# A nanobody against a bacterial nucleotide hydrolase

The surface this nanobody covers is the C-terminal helix of its target and the edge of the neighbouring sheet, where charged and hydrophobic side chains lie close together. The target is a bacterial putative 2'-deoxynucleoside 5'-phosphate N-hydrolase 1.

Target sequence: MKIYFSGAIRGGREDAELYAEIITHLQQYGDVLTEHIGQMDLQEKMITDKEIHDQDLNWLIESDIIIAEVTVPSLGVGYELGRGVEMKKPTFCFHRSEKTSAMVSGCPDIKTFKYNSLLDLKVFLDEIFQKL

Starting nanobody (VHH): QVQLVESGGGLVQAGGSLRLSCAASGRTFSILAMGWFRQAPGKERESVAAIIWSRGRTHYADSVKGRFTISRDNSKNTVYLQMNSLKPEDTAVYYCAALSDDEGSNSFGWDYWGQGTQVTVSS

Here is the predicted structure of the unmutated complex.
């Protein structure tokens, strides 16, 4: 199974650690396609915006499922969610804030989960993949 | 609907043990996971432990790992929390919660909660 993980690149150190924990947990269920794994390897490379876009879109196209952390607002995450929903990819979004964008929580093709801890998030992920 | 009833709380000295129970009734075949949460006075409620109902996979908060054990008895629709090496910091109201299958919903979370049981750890 190929899993696309989407999260804000500019989320700060705490969110980077959170995203790493999510990615590690997802790796029990399949191959994780994400800029957040490649971020450290690509930081020293000079690549164009087109190359970034095309790489992420190709990962999205090849993925079987989309998992997104949407607490920190991100145009990139929103774009990827819109593209993934149009491709009919199963799409699951997680946030720890009281609310998230109505474009996400109001979308009938996105399943949205409010979590309070990494423990909650792991439970919700286990249930998602158990039903697949 | 799922109803949850906790028991087993009480007063214990630091270093002691308690075992909490939570019995589920009603539409229990729809339960996906059960968990324990706690809330101390003036603090936000926090996750303690959870168990995936079908496979028995467990998750723990870092603060309780190695001291607390969540377990289940599927025949009784009951989850347990064995709390060992208790500390004054473990003093809280402990709540049982259930994650249930809710068809047609675009969101879900811990939808069912017990009334809570007080755990007090004296120094």
């Amino acid at each position: 199974m190929k899993i696309y993980f989407s999260g804000a690149i500019r989320g700060g150190r705490e969110d980077a650690e959170l995203y790493a924990e999510i990615i590690t947990h997802l790796q029990q269920y399949g191959d994780v396609l994400t800029e957040h794994i490649g971020q450290m390897d690509l930081q020293e490379k000079m690549i164009t915006d087109k190359e970034i876009h095309d790489q992420d879109l190709n990962w999205l196209i090849e993925s079987d499922i989309i998992i997104a952390e949407v607490t920190v607002p991100s145009l990139g995450v929103g774009y990827e969610l819109g593209r993934g929903v149009e491709m009919k990819k199963p799409t699951f979004c997680f946030h720890r804030s009281e609310k998230t964008s109505a474009m996400v929580s109001g979308c009938p093709d996105i399943k949205t989960f409010k979590y309070n801890s990494l423990l909650d998030l792991k439970v919700f992920l286990d249930e998602i993949f158990q039903k697949l | 609907q799922v109803q949850l009833v906790e028991s087993g709380g009480g007063l214990v000295q630091a270093g002691g043990s308690l075992r909490l129970s939570c019995a589920a009734s009603g539409r229990t075949f729809s339960i996906l996971a059960m968990g324990w949460f706690r809330q101390a006075p003036g603090k936000e409620r926090e996750s303690v432990a959870a168990i995936i109902w079908s496979r028995g996979r467990t998750h723990y908060a870092d603060s309780v790992k190695g001291r607390f054990t969540i377990s289940r008895d599927n025949s009784k629709n009951t989850v347990y929390l064995q709390m060992n090496s208790l500390k004054p910091e473990d003093t809280a109201v402990y709540y049982c919660a259930a994650l249930s299958d809710d068809e047609g919903s675009n969101s879900f979370g811990w939808d069912y909660w017990g009334q809570g049981t007080q755990v007090t750890v004296s120094s």

All structures and outcomes here are a structural model's predictions, unverified by measurement. Numbering is sequential along each chain and follows no antibody scheme. Each variant is made from, and compared with, the baseline, meaning the best design so far. Substitutions are always in the binder.

## The loops along the helix and sheet

Does L32K+S54L improve binding? In CDR1, L32 rests against target E127, and in CDR2, S54 hydrogen-bonds to target Q130. No, predicted binding stays about the same. K32 still meets target E127, L54 lies against target Q130, and binder F108 gains a backbone hydrogen bond with target T112. The serine's hydrogen bond seems replaceable, and the baseline stands.

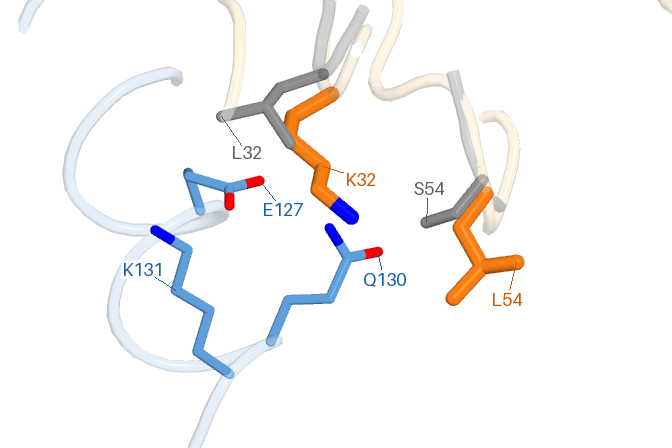
L32K+S54L is shown with old side chains in gray, new ones in orange, and target E127, Q130 and K131 in blue. Dashes in these pictures mark polar contacts in a single prediction; the text counts only contacts that most of the models share.

Would dropping L32I+I52R mean missing a better binder? L32 contacts target E127, while I52 in CDR2 sits on target V123 and D126. No, predicted binding declines sharply. The model cannot place this variant reliably. A long, charged arginine may fit poorly over the valine, though neither substitution is tested alone.

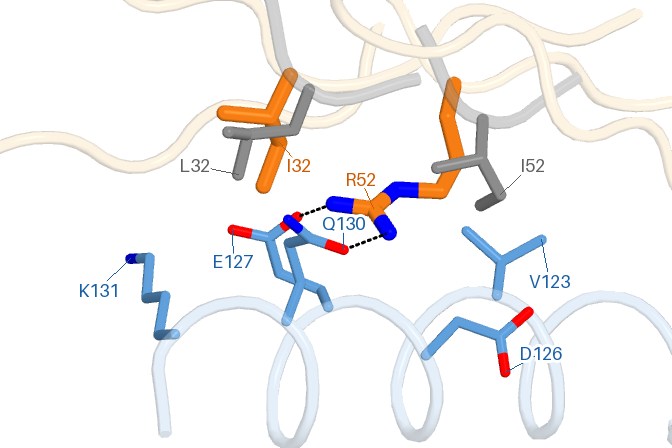
L32I+I52R is shown with target V123, D126, E127, Q130 and K131.

Is N106S+W110F a weaker or stronger partner? In CDR3, N106 touches target P108 and pairs backbones with target T112, while W110 hydrogen-bonds to target D120 and covers target V123. Much weaker, the model predicts, and no dependable complex emerges. Phenylalanine lacks tryptophan's ring NH, so a lost hydrogen bond is one plausible cause.

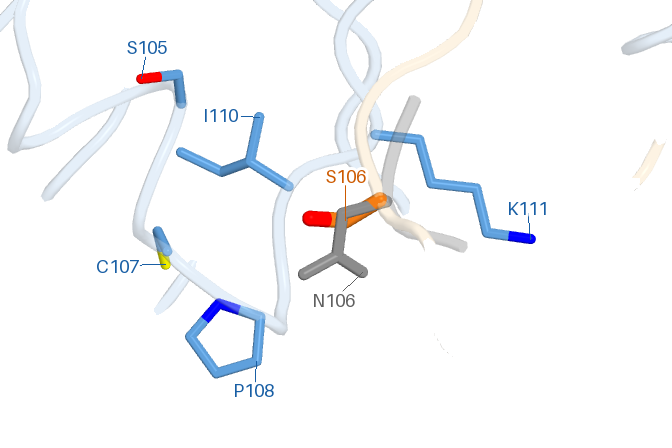
N106S is shown with target S105, C107, P108, I110 and K111.

Would you keep D101L+N106Y or drop it? D101 in CDR3 forms a salt bridge with target K131, and N106 meets target P108 and T112. Drop it, since predicted binding suffers badly. Its position on the target is uncertain, so contacts offer no explanation, although leucine cannot supply the aspartate's charge.

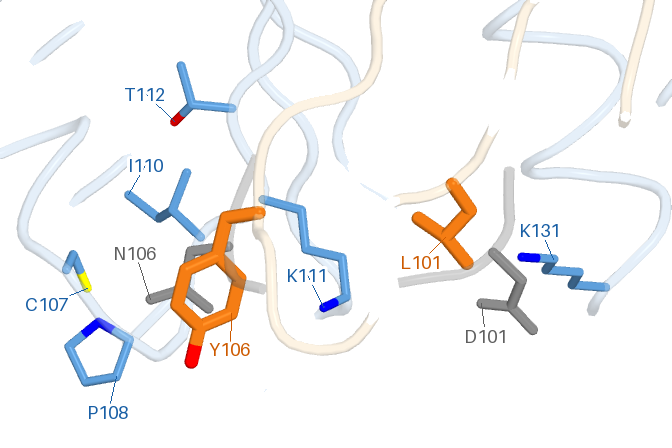
D101L+N106Y is shown with target P108, K111, T112 and K131.

## CDR1 and the polar face of the helix

Would you agree that L32K alone, replacing the leucine against target E127, beats the baseline? The prediction disagrees, finding them about equal. K32 keeps the contact, and binder D101 now lies near the like charge of target E127. Offering that glutamate a positive partner here apparently brings no net gain.

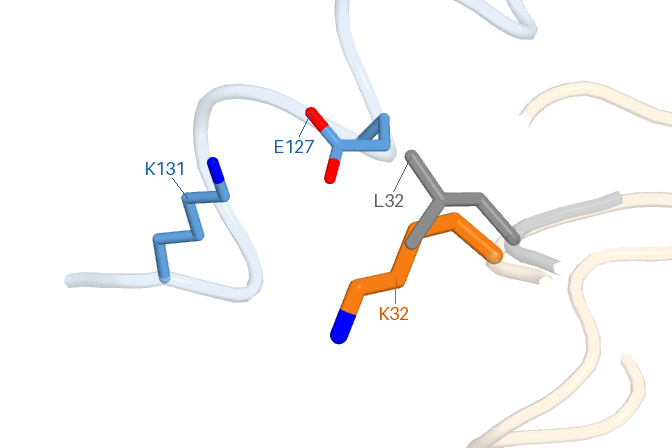
L32K is shown with target E127 and K131.

Does L32F, which swaps the same leucine on target E127 for an aromatic ring, improve binding? Yes, predicted binding goes up, and this becomes the baseline. F32 spreads across target D126, E127 and Q130, and binder L99 also reaches target E127. Polar side chains have carbon stems, and the flat ring probably covers these better than leucine does.

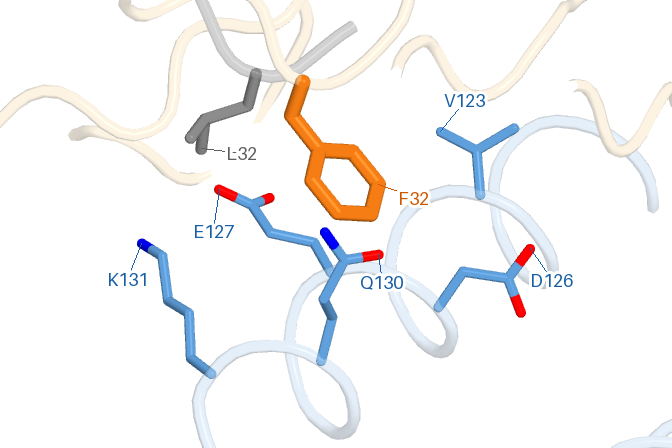
L32F is shown with target V123, D126, E127, Q130 and K131.

Would discarding F32S+H59M lose a better binder? F32 covers target D126, E127 and Q130, while H59 in CDR2 lies on target L119, K122 and V123 and hydrogen-bonds to target D126. No, computed binding declines. S32 only grazes target E127, and M59 keeps the packing without the hydrogen bond. Either loss could account for the decline.

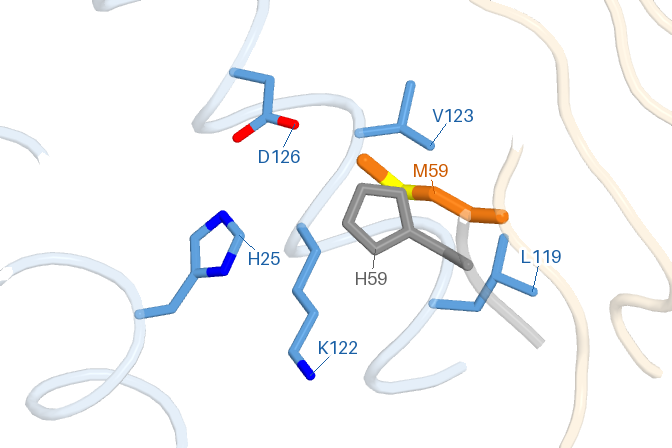
H59M is shown with target H25, L119, K122, V123 and D126.

Does R57I+D101K make a weaker or stronger partner? R57 in CDR2 hydrogen-bonds to target Q28 and Y29 and forms a salt bridge with target D126. D101 now only brushes target E127 and K131. Far weaker, by prediction, with no trustworthy placement. A lysine near target K131 may be repelled, but this pair cannot isolate that effect.

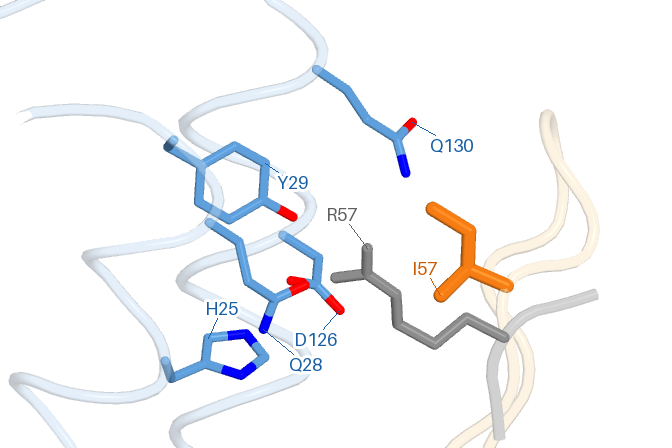
R57I is shown with target H25, Q28, Y29, D126 and Q130.

Should F32W+D101E be kept or dropped? F32 lies across target D126, E127 and Q130, and D101 skims target E127 and K131. Drop it, as modelled binding falls steeply. W32 contacts target V123 and E127, leaving target D126 and Q130, while E101 hardly reaches target K111 and K131. Both substitutions preserve chemical character, so size or shape may be the problem.

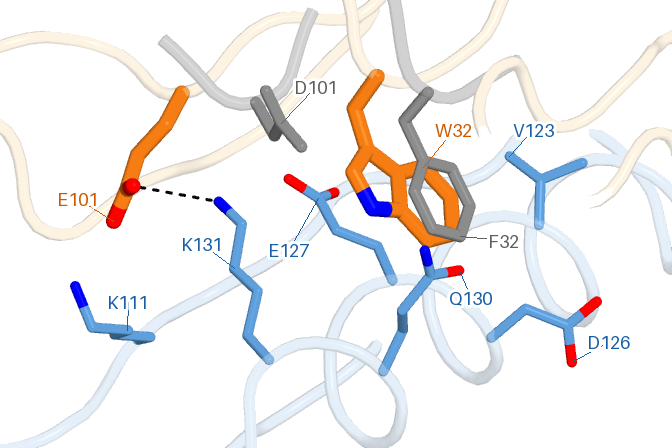
F32W+D101E is shown with target K111, V123, D126, E127, Q130 and K131.

## CDR3 between helix and sheet

Is it fair to say that R57I+N106W outdoes the baseline? R57 bonds with target Q28, Y29 and D126, whereas N106 has no consistent partner in this baseline. Yes, it is predicted to bind better, and both substitutions carry forward.

W106 settles among target F92, E127, I128 and K131 and hydrogen-bonds to the backbone of target E127. Binder S105 and S107 gain hydrogen bonds to target K131 and E127, respectively. I57 makes only glancing contact, so the tryptophan's fit between helix and sheet may outweigh the arginine's lost bonds, though the effects are not separated.

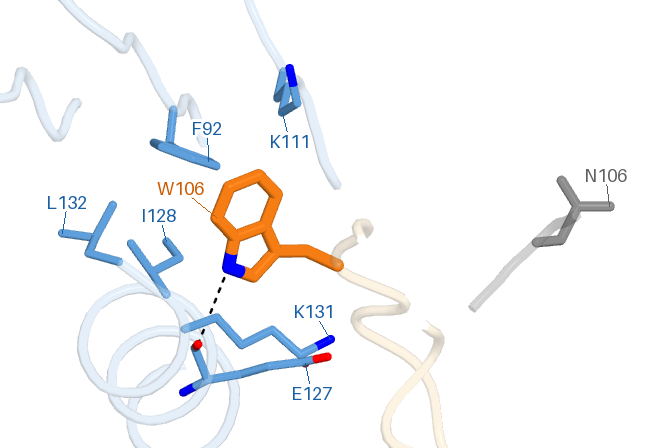
N106W is shown with target F92, E127, I128, K131 and L132, with the old binder laid onto the new pose.

Would passing over D102R+F108L mean missing a better binder? In CDR3, D102 grazes target K131, while F108 contacts target F92, F113, F124, E127 and I128. Yes, predicted binding improves, and both join the baseline. R102 makes a backbone hydrogen bond with target K131, L108 rests on target F113, and framework S47 regains a hydrogen bond to target D120. The smaller side chain might let the loop settle differently, but the contacts do not clearly explain the gain.

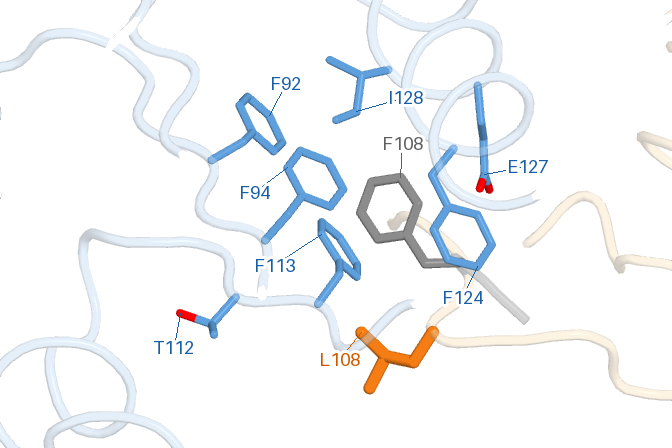
F108L is shown with target F92, F113, F124, E127 and I128.

Is S100E+G109K a weaker or stronger partner? These CDR3 residues are marginal contacts, S100 with target E127 and G109 with target F124. Stronger, the prediction suggests, and this is the new baseline. E100 and K109 remain just as marginal, while binder D101 now leans on target K131. Direct contacts explain little, so the effect may come through loop shape.

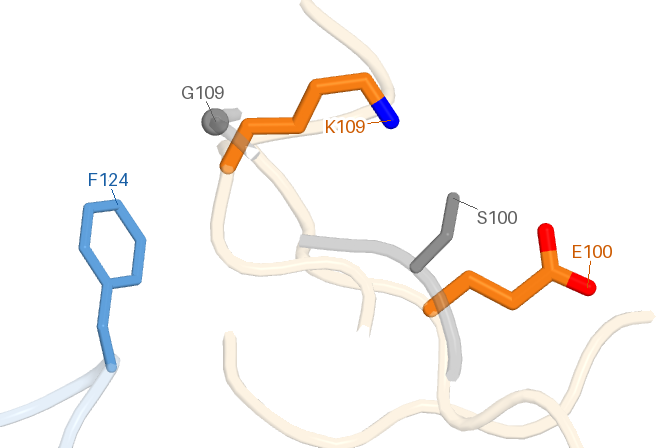
S100E+G109K is shown with target F124.

Would you keep I57D+L108E? I57 brushes target Q130. In this baseline, L108 nestles among target K111, F113, F124 and I128, with a backbone hydrogen bond to target E127. Drop it, because predicted binding suffers. D57 hydrogen-bonds to target Q130 but sits near the negative target D126. E108 forms a salt bridge with target K111 yet leaves target F124 and I128. The new polar bonds probably cannot repay the repulsion and lost hydrophobic contact.

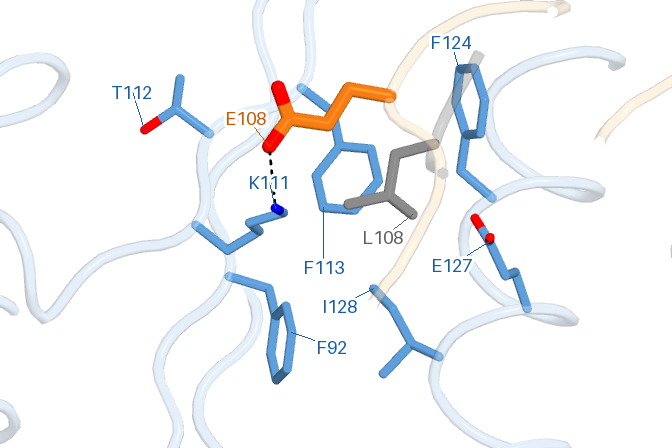
L108E is shown with target K111, F113, F124, E127 and I128.

Would you agree that H59D+L108R betters the baseline? H59 touches target L119 and K122 and hydrogen-bonds to target D126, while L108 sits by target K111, F113, F124 and I128. No, it is predicted to bind far worse. D59 trades its hydrogen bond for a salt bridge with target K122. R108 pairs backbones with target K114, but approaches the positive target K111 and loses target F124 and I128. Neither charge appears to suit this hydrophobic spot, although each comes with another substitution.

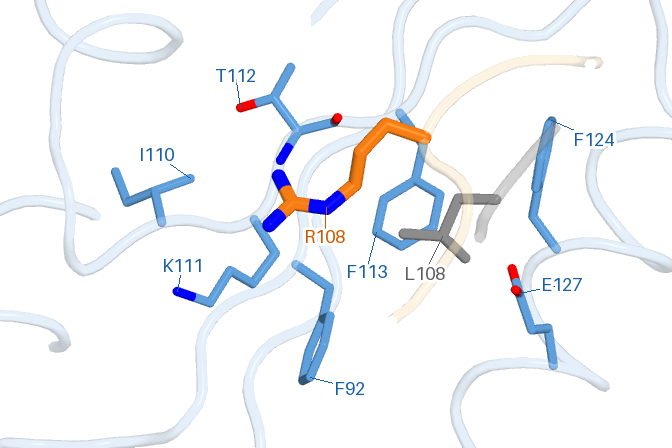
L108R is shown with target F92, K111, T112, F113 and F124.

## Along CDR3 and CDR2

Does R102P+K109R strengthen binding? R102 has a backbone hydrogen bond with target K131, and K109 lightly touches target F124. No, computed binding is much worse. Both contacts survive, though binder F32 loses target K131. Such modest changes hardly explain so large a drop, but proline may restrict the loop's backbone unfavourably.

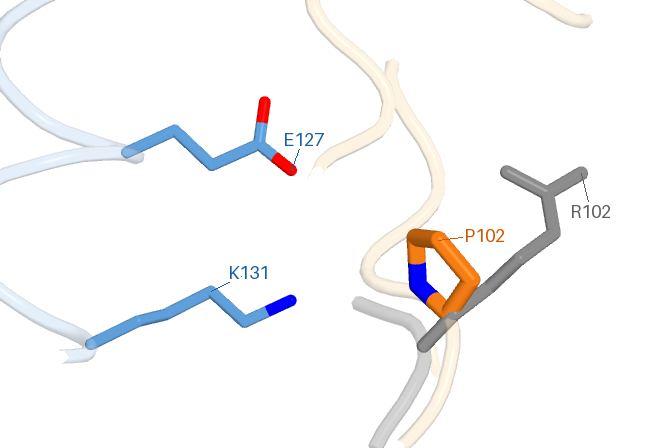
R102P is shown with target E127 and K131.

Would leaving out S54K+L99I forfeit a better binder? S54 just reaches target Q130, and L99 in CDR3 rests on target F124. No, predicted binding is about the same, so the baseline stays. K54 finds no stable partner, and I99 keeps the contact with target F124. Binder position 54 again seems tolerant, and isoleucine apparently does the leucine's job.

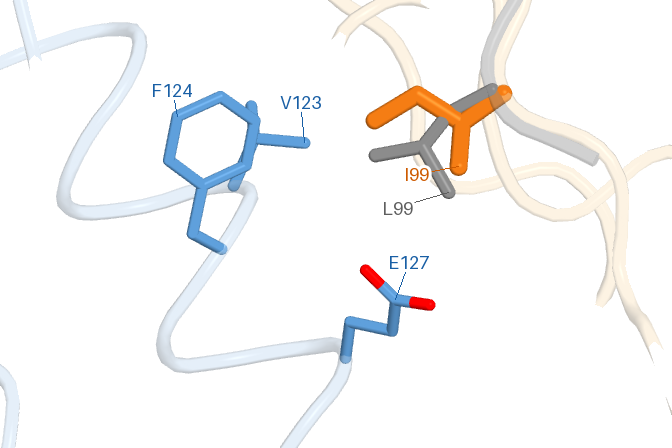
L99I is shown with target V123, F124 and E127.

Is I52W+S107H a weaker or stronger partner? I52 lies on target V123 and D126, and S107 in CDR3 makes a backbone hydrogen bond with target E127. Far weaker, according to the model, which finds no convincing arrangement. Both side chains grow, so crowding at either site is plausible.

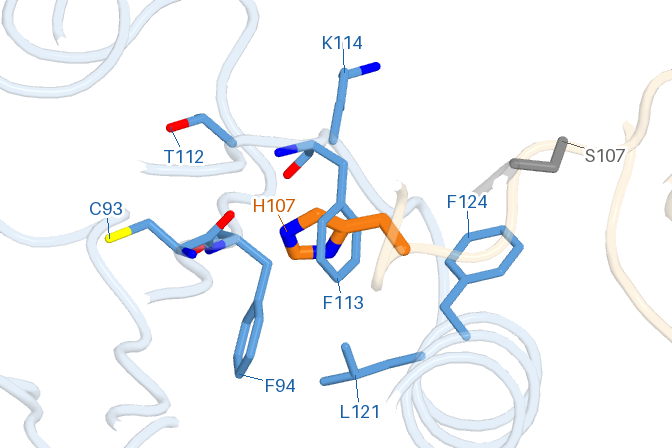
S107H is shown with target F94, T112, F113, K114 and F124, with the variant laid onto the earlier design's pose.

## The whole interface

The best design overall carries L32F+R57I+S100E+D102R+N106W+F108L+G109K. It is predicted to bind far better than the starting nanobody, and its interface is modelled with confidence.

Final sequence: QVQLVESGGGLVQAGGSLRLSCAASGRTFSIFAMGWFRQAPGKERESVAAIIWSRGITHYADSVKGRFTISRDNSKNTVYLQMNSLKPEDTAVYYCAALEDREGSWSLKWDYWGQGTQVTVSS

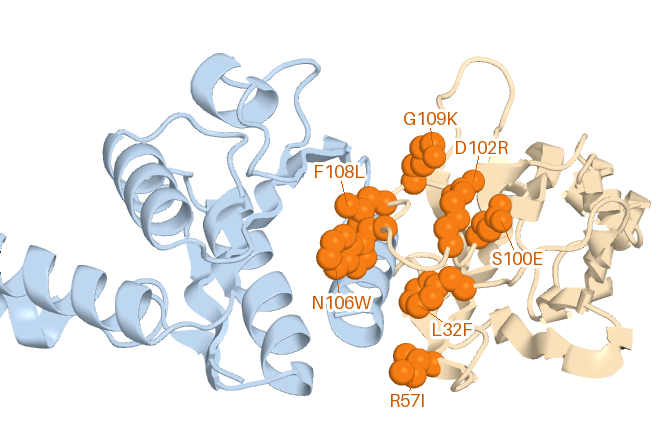
The final complex is shown with the target in pale blue, the binder in pale orange, and side chains that differ from the start as orange spheres.

Along the target's helix, the predictions favor phenylalanine at binder position 32, lying over target D126, E127, Q130 and K131. This is the only gain traced to a single substitution. They also favor retaining a compact hydrophobic I52 on target V123, a hydrogen-bonding H59 beside target D126, and W110, which joins a bond to target D120 with packing on target V123 and F124. Framework F37 and S47 cover the start of the helix.

Between helix and sheet, the favored design puts a large aromatic, W106, against target F92, I128 and L132, and the aliphatic L99 and L108 against target F124. Backbone hydrogen bonds tie CDR3 to target E127 and K131, and binder D101 pairs its negative charge with that lysine. Binder position 54 appears permissive, and the bonds of R57 can be given up.

The predictions argue against charge at binder position 108, bulkier residues at 52, proline at 102, and replacing H59, D101 or W110. Each of these cautions rests on paired substitutions and remains an inference. Overall, they favor well-fitted hydrophobic side chains backed by hydrogen bonds over new salt bridges that come at the cost of packing.